Biochemist: The target is the sulfur reduction protein DsrE from the Terrabacteria group, and the binder is a nanobody. Each chain is numbered sequentially from its first residue.
Target sequence: MKTLTMFLTTTPYAYENTHTAIQLARAALDKGYAVNLFASADGVHNFSRDQNPKGLPHASKEFAELMARGLRVELCGTCLNFRGIGADDFLPGAEPSSMKRLFGLMKLSDVFITLGS
Starting nanobody, our first reference: QVQLVESGGGLVQAGGSLRLSCAASGSTDSIYSIGWYRQAPGKQREVVATSVDEDQFYYADSVKGRFTISRDNDKNTVDLQMNNLKPEDTADYYCRARDDTGEYYYPDYWGQGTQVTVSS

Structural biologist: Everything here is a prediction: the structures are computed, and each edit is judged by scoring the modelled interface, not by a measurement.

Biochemist: The first round combines three edits. In CDR1, Tyr32 packs against the target's Arg101; in CDR3, Arg96 packs on and forms a salt bridge with the target's Glu95, while Tyr105 only grazes Met1. What's the likely effect of p.Tyr32Asp, p.Arg96Asn and p.Tyr105Val together?

Structural biologist: Likely no real change in predicted binding, so the reference stays as it is. Asp32 hydrogen-bonds to the target's Ser98 and packs on Lys100, and Val105 packs on Thr3, but Asn96 holds no steady contact. The nanobody also shifts on the target. My inference is that the new contacts roughly offset the lost salt bridge.

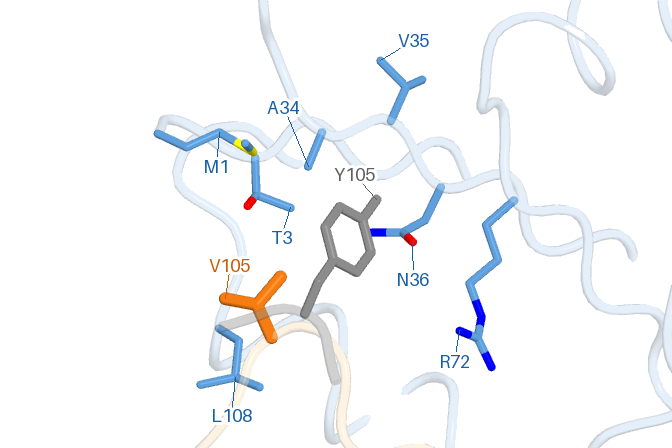
p.Tyr105Val beside the target's Thr3, Val35 and Leu108, with the old side chain in gray, the new one in orange and the target's residues in blue. Only one of the repeated predictions is pictured each time, with dashes for its possible hydrogen bonds; some don't hold up in repeat predictions, and the text doesn't count them.

Biochemist: Next, p.Phe57Tyr, p.Tyr58Lys and p.Tyr106Phe. In CDR2, Phe57 lightly touches the target's Asn81, and Tyr58 packs on Gly77, Asn81 and Pro96. In CDR3, Tyr106 hydrogen-bonds to and packs on Arg101. Does this set reduce the binder's affinity for the target?

Structural biologist: Yes, predicted affinity seems to decrease, and the reference is kept. The model gives no reliable placement, so the new contacts can't be read. A charged lysine is probably a poor stand-in for the tyrosine packed at position 58, but the three edits can't be separated.

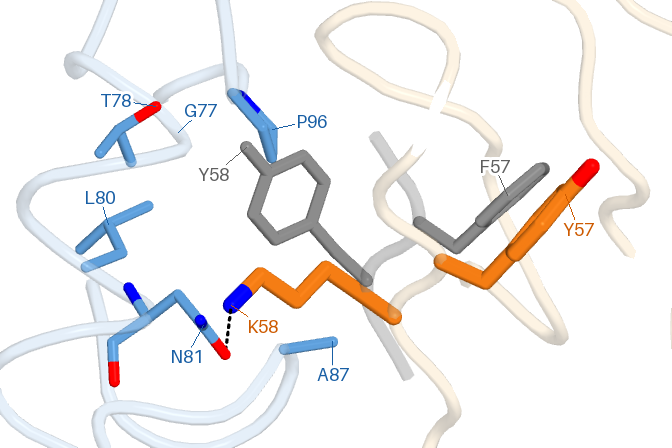
p.Tyr58Lys and p.Phe57Tyr near the target's Gly77, Asn81 and Pro96.

Biochemist: Now a single edit in CDR2, where Asp53 hydrogen-bonds to the target's Ser98. Indicate whether p.Asp53Arg raises, lowers, or preserves binding to the target.

Structural biologist: It lowers it, by prediction, so Asp53 stays in the reference. Again the modelled complex is too uncertain to show what Arg53 touches. The edit reverses the charge, and the target has Lys100 and Arg101 just along the chain from Ser98, so repulsion is a plausible cause.

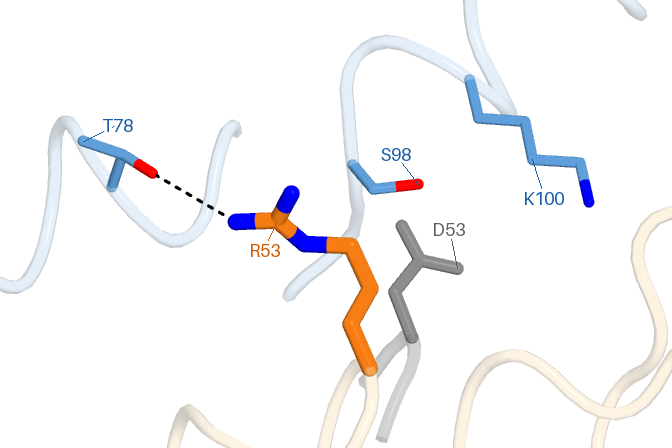
p.Asp53Arg near the target's Ser98 and Lys100.

Biochemist: The next round has p.Phe57Pro in CDR2 with p.Arg98Phe and p.Asp100Met in CDR3. Phe57 still only brushes Asn81. Arg98 forms a salt bridge with the target's Glu74 and packs on Glu95, though it also sits near the like-charged Arg72 and Arg101. Asp100 forms a salt bridge with Arg101. Could I trouble you to assess whether this set turns the nanobody into a better or a worse binder?

Structural biologist: A worse binder, according to the prediction, and none of the three is carried forward. No dependable pose emerges. Phenylalanine can't replace arginine's charge opposite Glu74, which may be part of the problem, but the round doesn't isolate it.

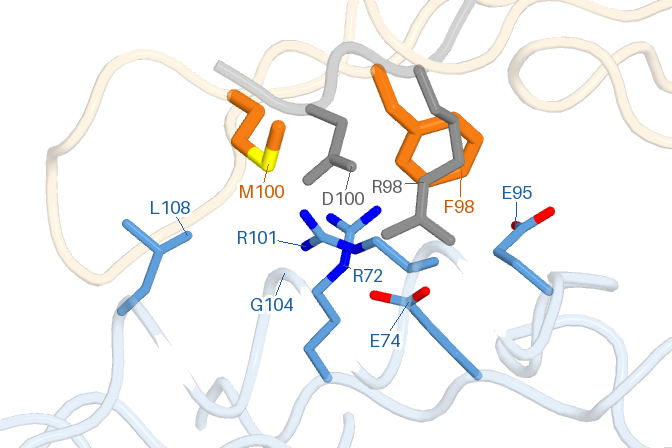
p.Arg98Phe and p.Asp100Met near the target's Glu74, Glu95 and Arg101.

Biochemist: Tyr59, in CDR2, pairs with the target's Ala87 through a hydrogen bond between the two backbones. Is this a worse binder after p.Tyr59Arg than the reference is?

Structural biologist: No, it is predicted to bind about the same, and the reference keeps Tyr59. Arg59 merely skims Ala87, and the backbone pairing is gone. Elsewhere, Arg98 is no longer close to the target's like-charged Arg72, but Asp108 loses its salt bridge with that same residue. Those changes may cancel out.

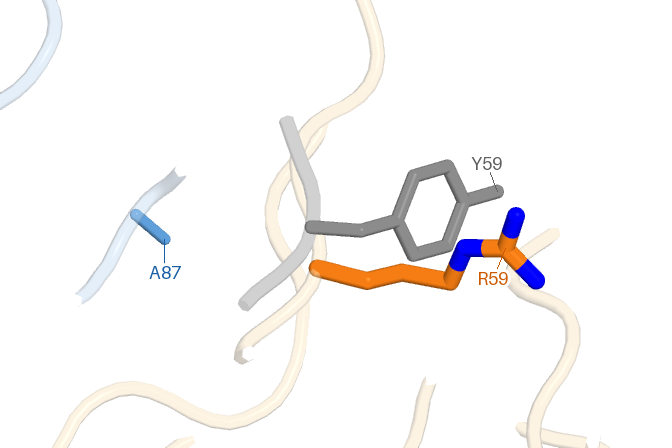
p.Tyr59Arg beside the target's Ala87.

Biochemist: Back to CDR1, with Tyr32 still packing on Arg101. What's the likely effect of p.Tyr32Arg on its own?

Structural biologist: Likely no real change in computed binding, so Tyr32 remains. Arg32 now sits near the target's Lys100, an unfavorable pairing of like charges, and Asp100 loses its salt bridge with Arg101. In return, Val52 packs on Ser98 and Arg98 gains a salt bridge with Glu95. Those gains probably make up for the losses.

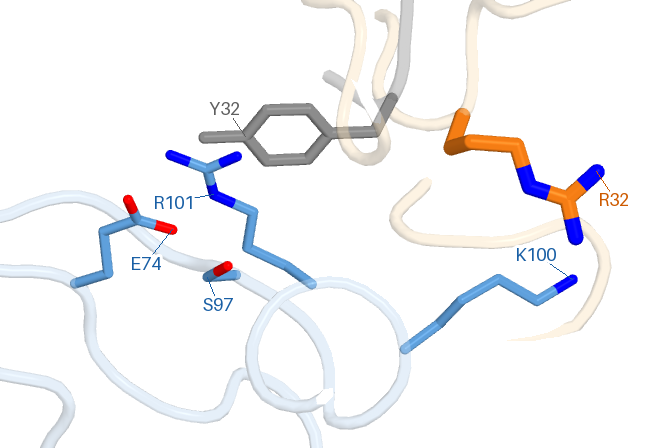
p.Tyr32Arg near the target's Ser97, Lys100 and Arg101.

Biochemist: Then two neighbors in CDR2: Val52 packs on the target's Ser97, and Asp53 hydrogen-bonds to Ser98. Does p.Val52Gln with p.Asp53Glu reduce the binder's affinity for the target?

Structural biologist: Yes, modelled affinity seems to decrease, and both original residues stay. No trustworthy contacts can be assigned to either new side chain. Glu53 keeps the negative charge, so charge alone can't account for the result. Replacing greasy valine with polar glutamine is one likely contributor.

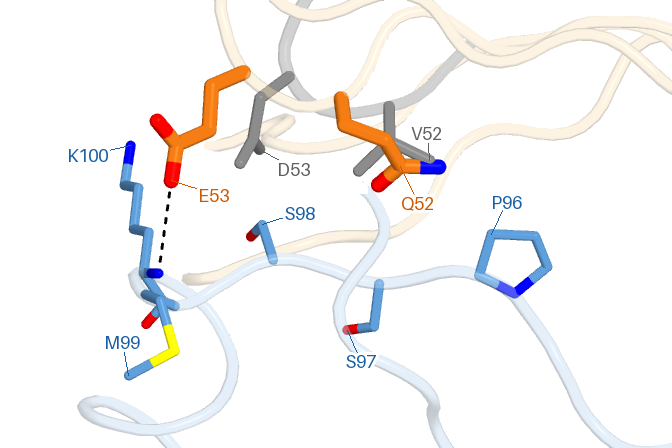
p.Val52Gln and p.Asp53Glu near the target's Ser97, Ser98 and Lys100.

Biochemist: Asp100, in CDR3, forms a salt bridge with the target's Arg101. Indicate whether p.Asp100Tyr raises, lowers, or preserves binding to the target.

Structural biologist: It raises it, and the predicted gain is large. Tyr100 is carried forward in a new reference. Its side chain packs on Lys100 and Arg101, and its backbone hydrogen-bonds to Arg101. Tyr32 now also reaches Ser97 and Ser98, and Val52 reaches Ser98. Tyr37 loses its hydrogen bond to Glu95, and Val47 its packing on Ala87. The likely reason is that a broad aromatic ring covers the long Lys100 and Arg101 side chains, which outweighs the lost salt bridge.

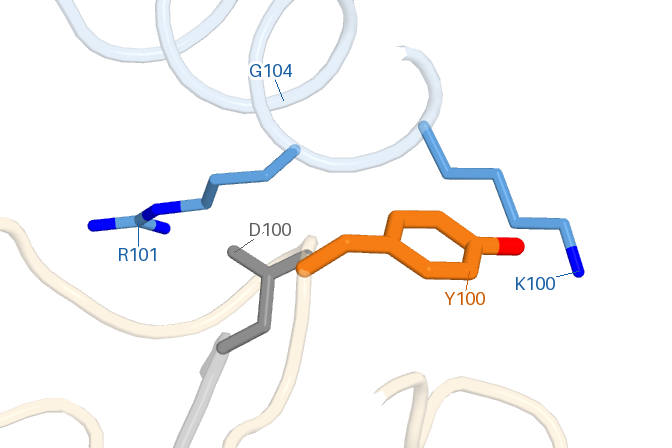
p.Asp100Tyr near the target's Lys100 and Arg101.

Biochemist: In this reference, Tyr32 hydrogen-bonds to the target's Glu74 and packs on Ser97, Ser98 and Arg101. Arg98 forms salt bridges with Glu74 and Glu95, packs on Glu95 and hydrogen-bonds to the backbone of Pro96. Could I trouble you to assess whether p.Tyr32His plus p.Arg98Tyr makes a better or a worse binder?

Structural biologist: A much worse binder, by prediction, so neither edit is kept. His32 has only a hydrogen bond to Ser98, and Tyr98 barely meets its surroundings. The pose shifts, and Tyr100 loses its backbone hydrogen bond to Arg101. Losing arginine's charge beside two glutamates probably hurts, although His32 may share the blame.

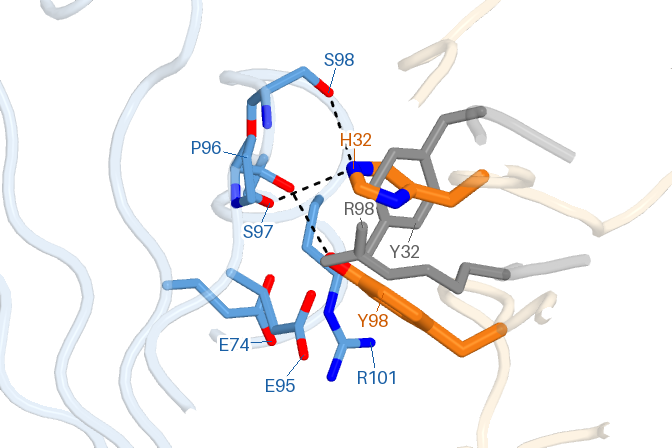
p.Arg98Tyr and p.Tyr32His near the target's Glu74, Glu95 and Ser98.

Biochemist: Another set: p.Tyr32Leu, p.Val52His and p.Tyr59Arg. Tyr32 has the contacts just described, Val52 packs on the target's Pro96, Ser97 and Ser98, and Tyr59 lightly touches Ala87. Is this a worse binder than the reference?

Structural biologist: Yes, it is predicted to bind far worse, and the reference is unchanged. The pose is too unsure to reveal replacement contacts. Arg59 alone made little difference in the starting design, so suspicion falls on Leu32 and His52. Leucine can't make tyrosine's side-chain hydrogen bond, but the round doesn't tell the two apart.

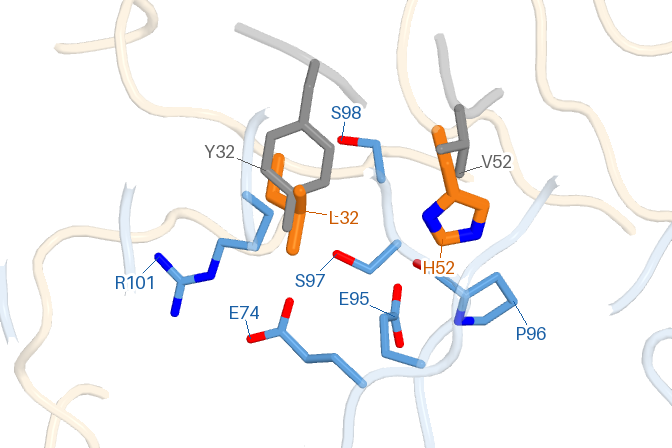
p.Val52His and p.Tyr32Leu near the target's Glu74, Pro96, Ser98 and Arg101.

Biochemist: Three CDR3 edits follow: p.Tyr100Glu, p.Tyr104Phe and p.Tyr106Leu. Tyr100 packs on Lys100 and Arg101 and has its backbone hydrogen bond to Arg101. Tyr104 packs on the target's Ala34 and Arg72, with a backbone hydrogen bond to Arg72. Tyr106 has no steady contact here. What's the likely effect?

Structural biologist: Likely no real change in predicted binding, so all three tyrosines stay. Glu100 still packs on Lys100 and keeps the backbone hydrogen bond. Phe104 packs on Thr3, Ala34, Asn36 and Leu105, while Leu106 remains without a steady contact. Asp53 loses a salt bridge with Lys100. Glutamate's charge suits the basic Lys100, which may help it stand in for tyrosine.

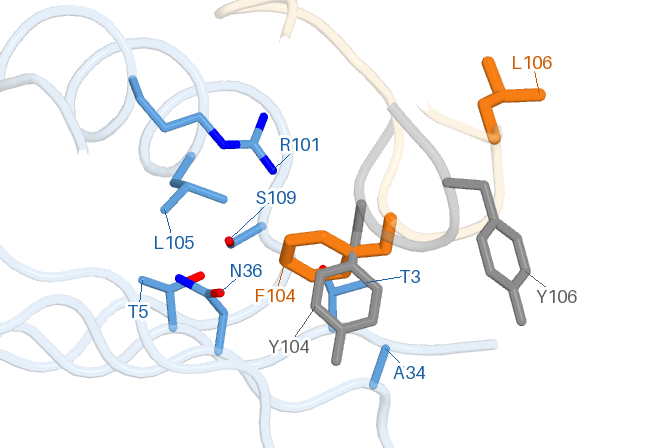
p.Tyr104Phe and p.Tyr106Leu near the target's Thr3, Ala34, Asn36 and Leu105.

Biochemist: Now p.Tyr32Gly with p.Tyr58Trp. Tyr32 contacts Glu74, Ser97, Ser98 and Arg101 as before. Tyr58 packs on the target's Gly77, Leu80 and Pro96, and hydrogen-bonds to Asn81 and to the backbone of Gly77. Does the pair reduce the binder's affinity for the target?

Structural biologist: Yes, computed affinity seems to decrease sharply, and neither edit is adopted. Trp58 actually packs more widely, adding Gly86, Ala87 and Phe90, and keeps its hydrogen bond to Asn81. Gly32 has no steady contact, and the pose shifts. Glycine's missing side chain is the likelier weakness, but the pair leaves that unproven.

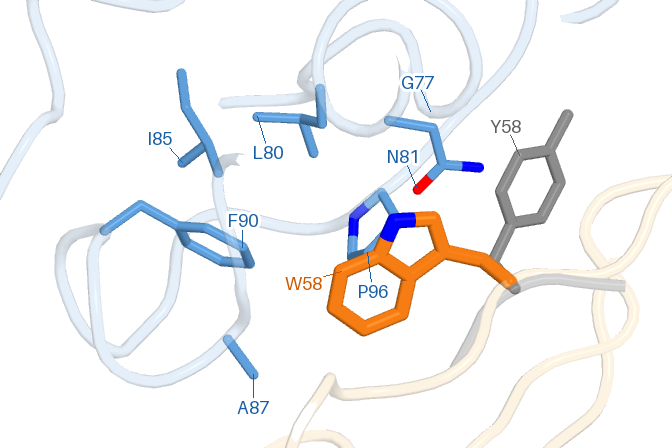
p.Tyr58Trp near the target's Gly77, Leu80, Ala87 and Phe90, with the old binder laid onto the new pose.

Biochemist: Next come p.Val52His, p.Arg98Asn and p.Glu103Met. Val52 packs on Pro96, Ser97 and Ser98; Arg98 still has its salt bridges with Glu74 and Glu95; and Glu103, in CDR3, just touches the target's Arg101 and Leu108. Indicate whether this set raises, lowers, or preserves binding to the target.

Structural biologist: It lowers it, and by a large predicted margin; the reference holds. The new side chains have no reliable placement. Asparagine is uncharged, so the salt bridges to the glutamates can't survive, which probably contributes. The shares of His52 and Met103 remain unknown.

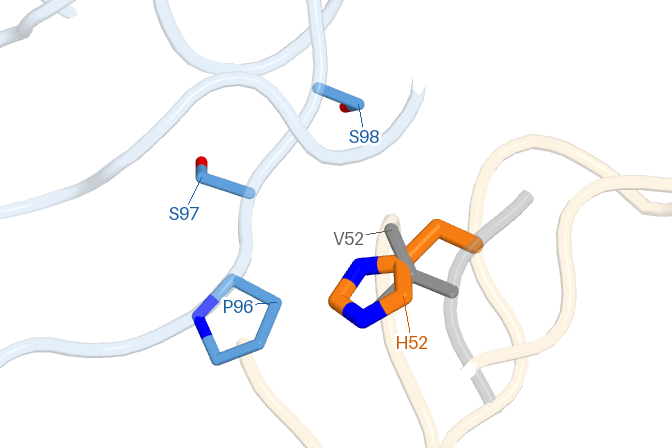
p.Val52His near the target's Pro96, Ser97 and Ser98.

Biochemist: Then p.Asp29Ser in CDR1 with p.Tyr58Leu in CDR2. Asp29 has no steady contact, while Tyr58 has the packing and hydrogen bonds listed earlier. Could I trouble you to assess whether this pair gives a better or a worse binder?

Structural biologist: A better binder, by prediction, and both Ser29 and Leu58 enter the reference. Leu58 gives up the tyrosine's hydrogen bonds and packs on Leu80 and Ala87. Val47 regains packing on Ala87, and the backbone of Phe57 hydrogen-bonds to Asn81. Ser29 still touches nothing steadily. Greasy leucine plausibly suits Leu80 and Ala87, though the pair wasn't split.

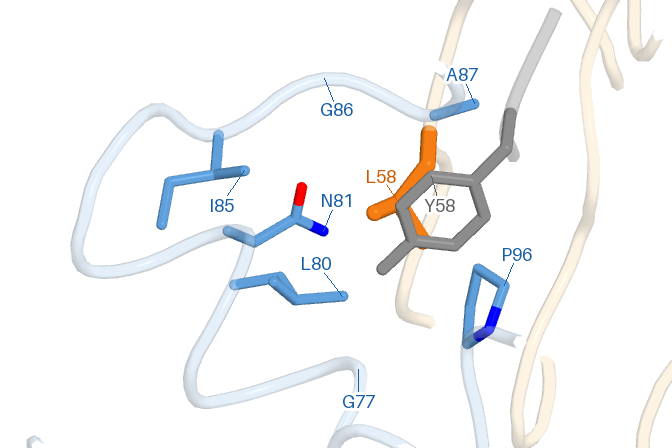
p.Tyr58Leu near the target's Leu80, Ala87 and Pro96.

Biochemist: On that reference, consider p.Ser33Thr, p.Gln56Thr and p.Pro107Ala. Ser33 in CDR1 and Pro107 in CDR3 have no steady contact; Gln56 in CDR2 packs on the target's Gly77 and Thr78 and hydrogen-bonds to Asn81. Is this a worse binder than the reference?

Structural biologist: No, it is predicted to bind better, and all three edits are carried forward. Thr33 hydrogen-bonds to Glu95, Tyr32 gains a hydrogen bond to Ser98, and Leu58 also packs on Pro96. Thr56 keeps only the packing on Gly77, and Ala107 remains without contact. Asp53 loses its contacts with Ser98 and Lys100, and Arg98 its salt bridge with Glu74. The contacts don't clearly explain the net gain.

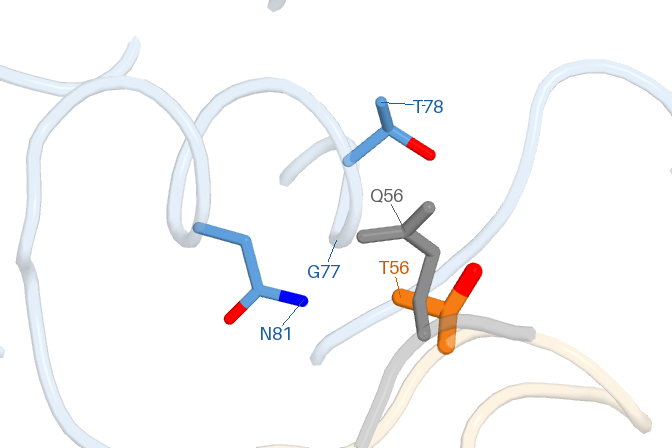
p.Gln56Thr near the target's Gly77, Thr78 and Asn81.

Biochemist: Finally for CDR2 and CDR3 together, p.Val52Gly and p.Arg98Lys. Val52 packs on Pro96, Ser97 and Ser98, and Arg98 packs on and forms a salt bridge with Glu95. What's the likely effect?

Structural biologist: Likely a loss in predicted binding, so Val52 and Arg98 stay. Lys98 keeps both contacts with Glu95, whereas Gly52 only skims the surface. Tyr32 loses its packing on Arg101, and Thr33 its hydrogen bond to Glu95. Glycine's lack of a side chain at position 52 is the likelier cause, though the edits came together.

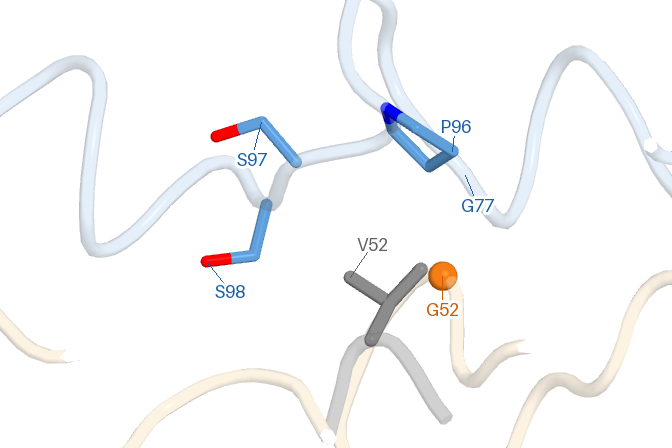
p.Val52Gly near the target's Gly77, Pro96, Ser97 and Ser98.

Biochemist: So which design stands as the overall best?

Structural biologist: The reference carrying p.Asp29Ser, p.Ser33Thr, p.Gln56Thr, p.Tyr58Leu, p.Asp100Tyr and p.Pro107Ala. It is predicted to be far better than the starting nanobody, with a confidently modelled interface.
Best design: QVQLVESGGGLVQAGGSLRLSCAASGSTSSIYTIGWYRQAPGKQREVVATSVDEDTFLYADSVKGRFTISRDNDKNTVDLQMNNLKPEDTADYYCRARDYTGEYYYADYWGQGTQVTVSS

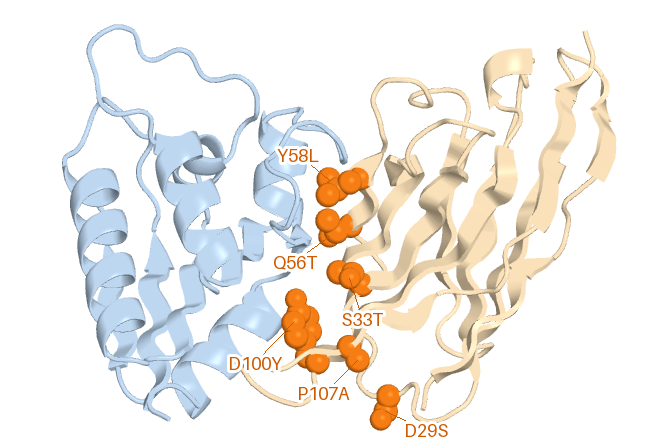
The whole final complex, with the target in pale blue, the binder in pale orange and the side chains that differ from the start as orange spheres.

Biochemist: What does this target want from a binder?

Structural biologist: The predictions favor an aromatic side chain at position 100, lying over the target's Lys100 and Arg101; that edit was tested alone and gave a large gain. Glutamate was tolerated there, but only alongside other edits. Position 98 favors a positive charge facing Glu95, and often Glu74: every set that removed the charge did worse. Position 52 favors valine against Pro96, Ser97 and Ser98, since glutamine, histidine and glycine all appeared in losing sets.

Position 58 seems to prefer a greasy residue such as leucine near Leu80, Ala87 and Pro96, and lysine looks like one to avoid. Position 53 favors aspartate; arginine lost on its own, and glutamate lost in company. Tyr32 is best kept now that Tyr100 is present, because histidine, leucine and glycine all came with large predicted losses, though never alone. Position 59 looked forgiving in the starting design. Thr33 and Thr56 belong to a winning set, but their separate value is unknown. Above all, avoid stripping the charge from position 98 or the greasy side chain from position 52.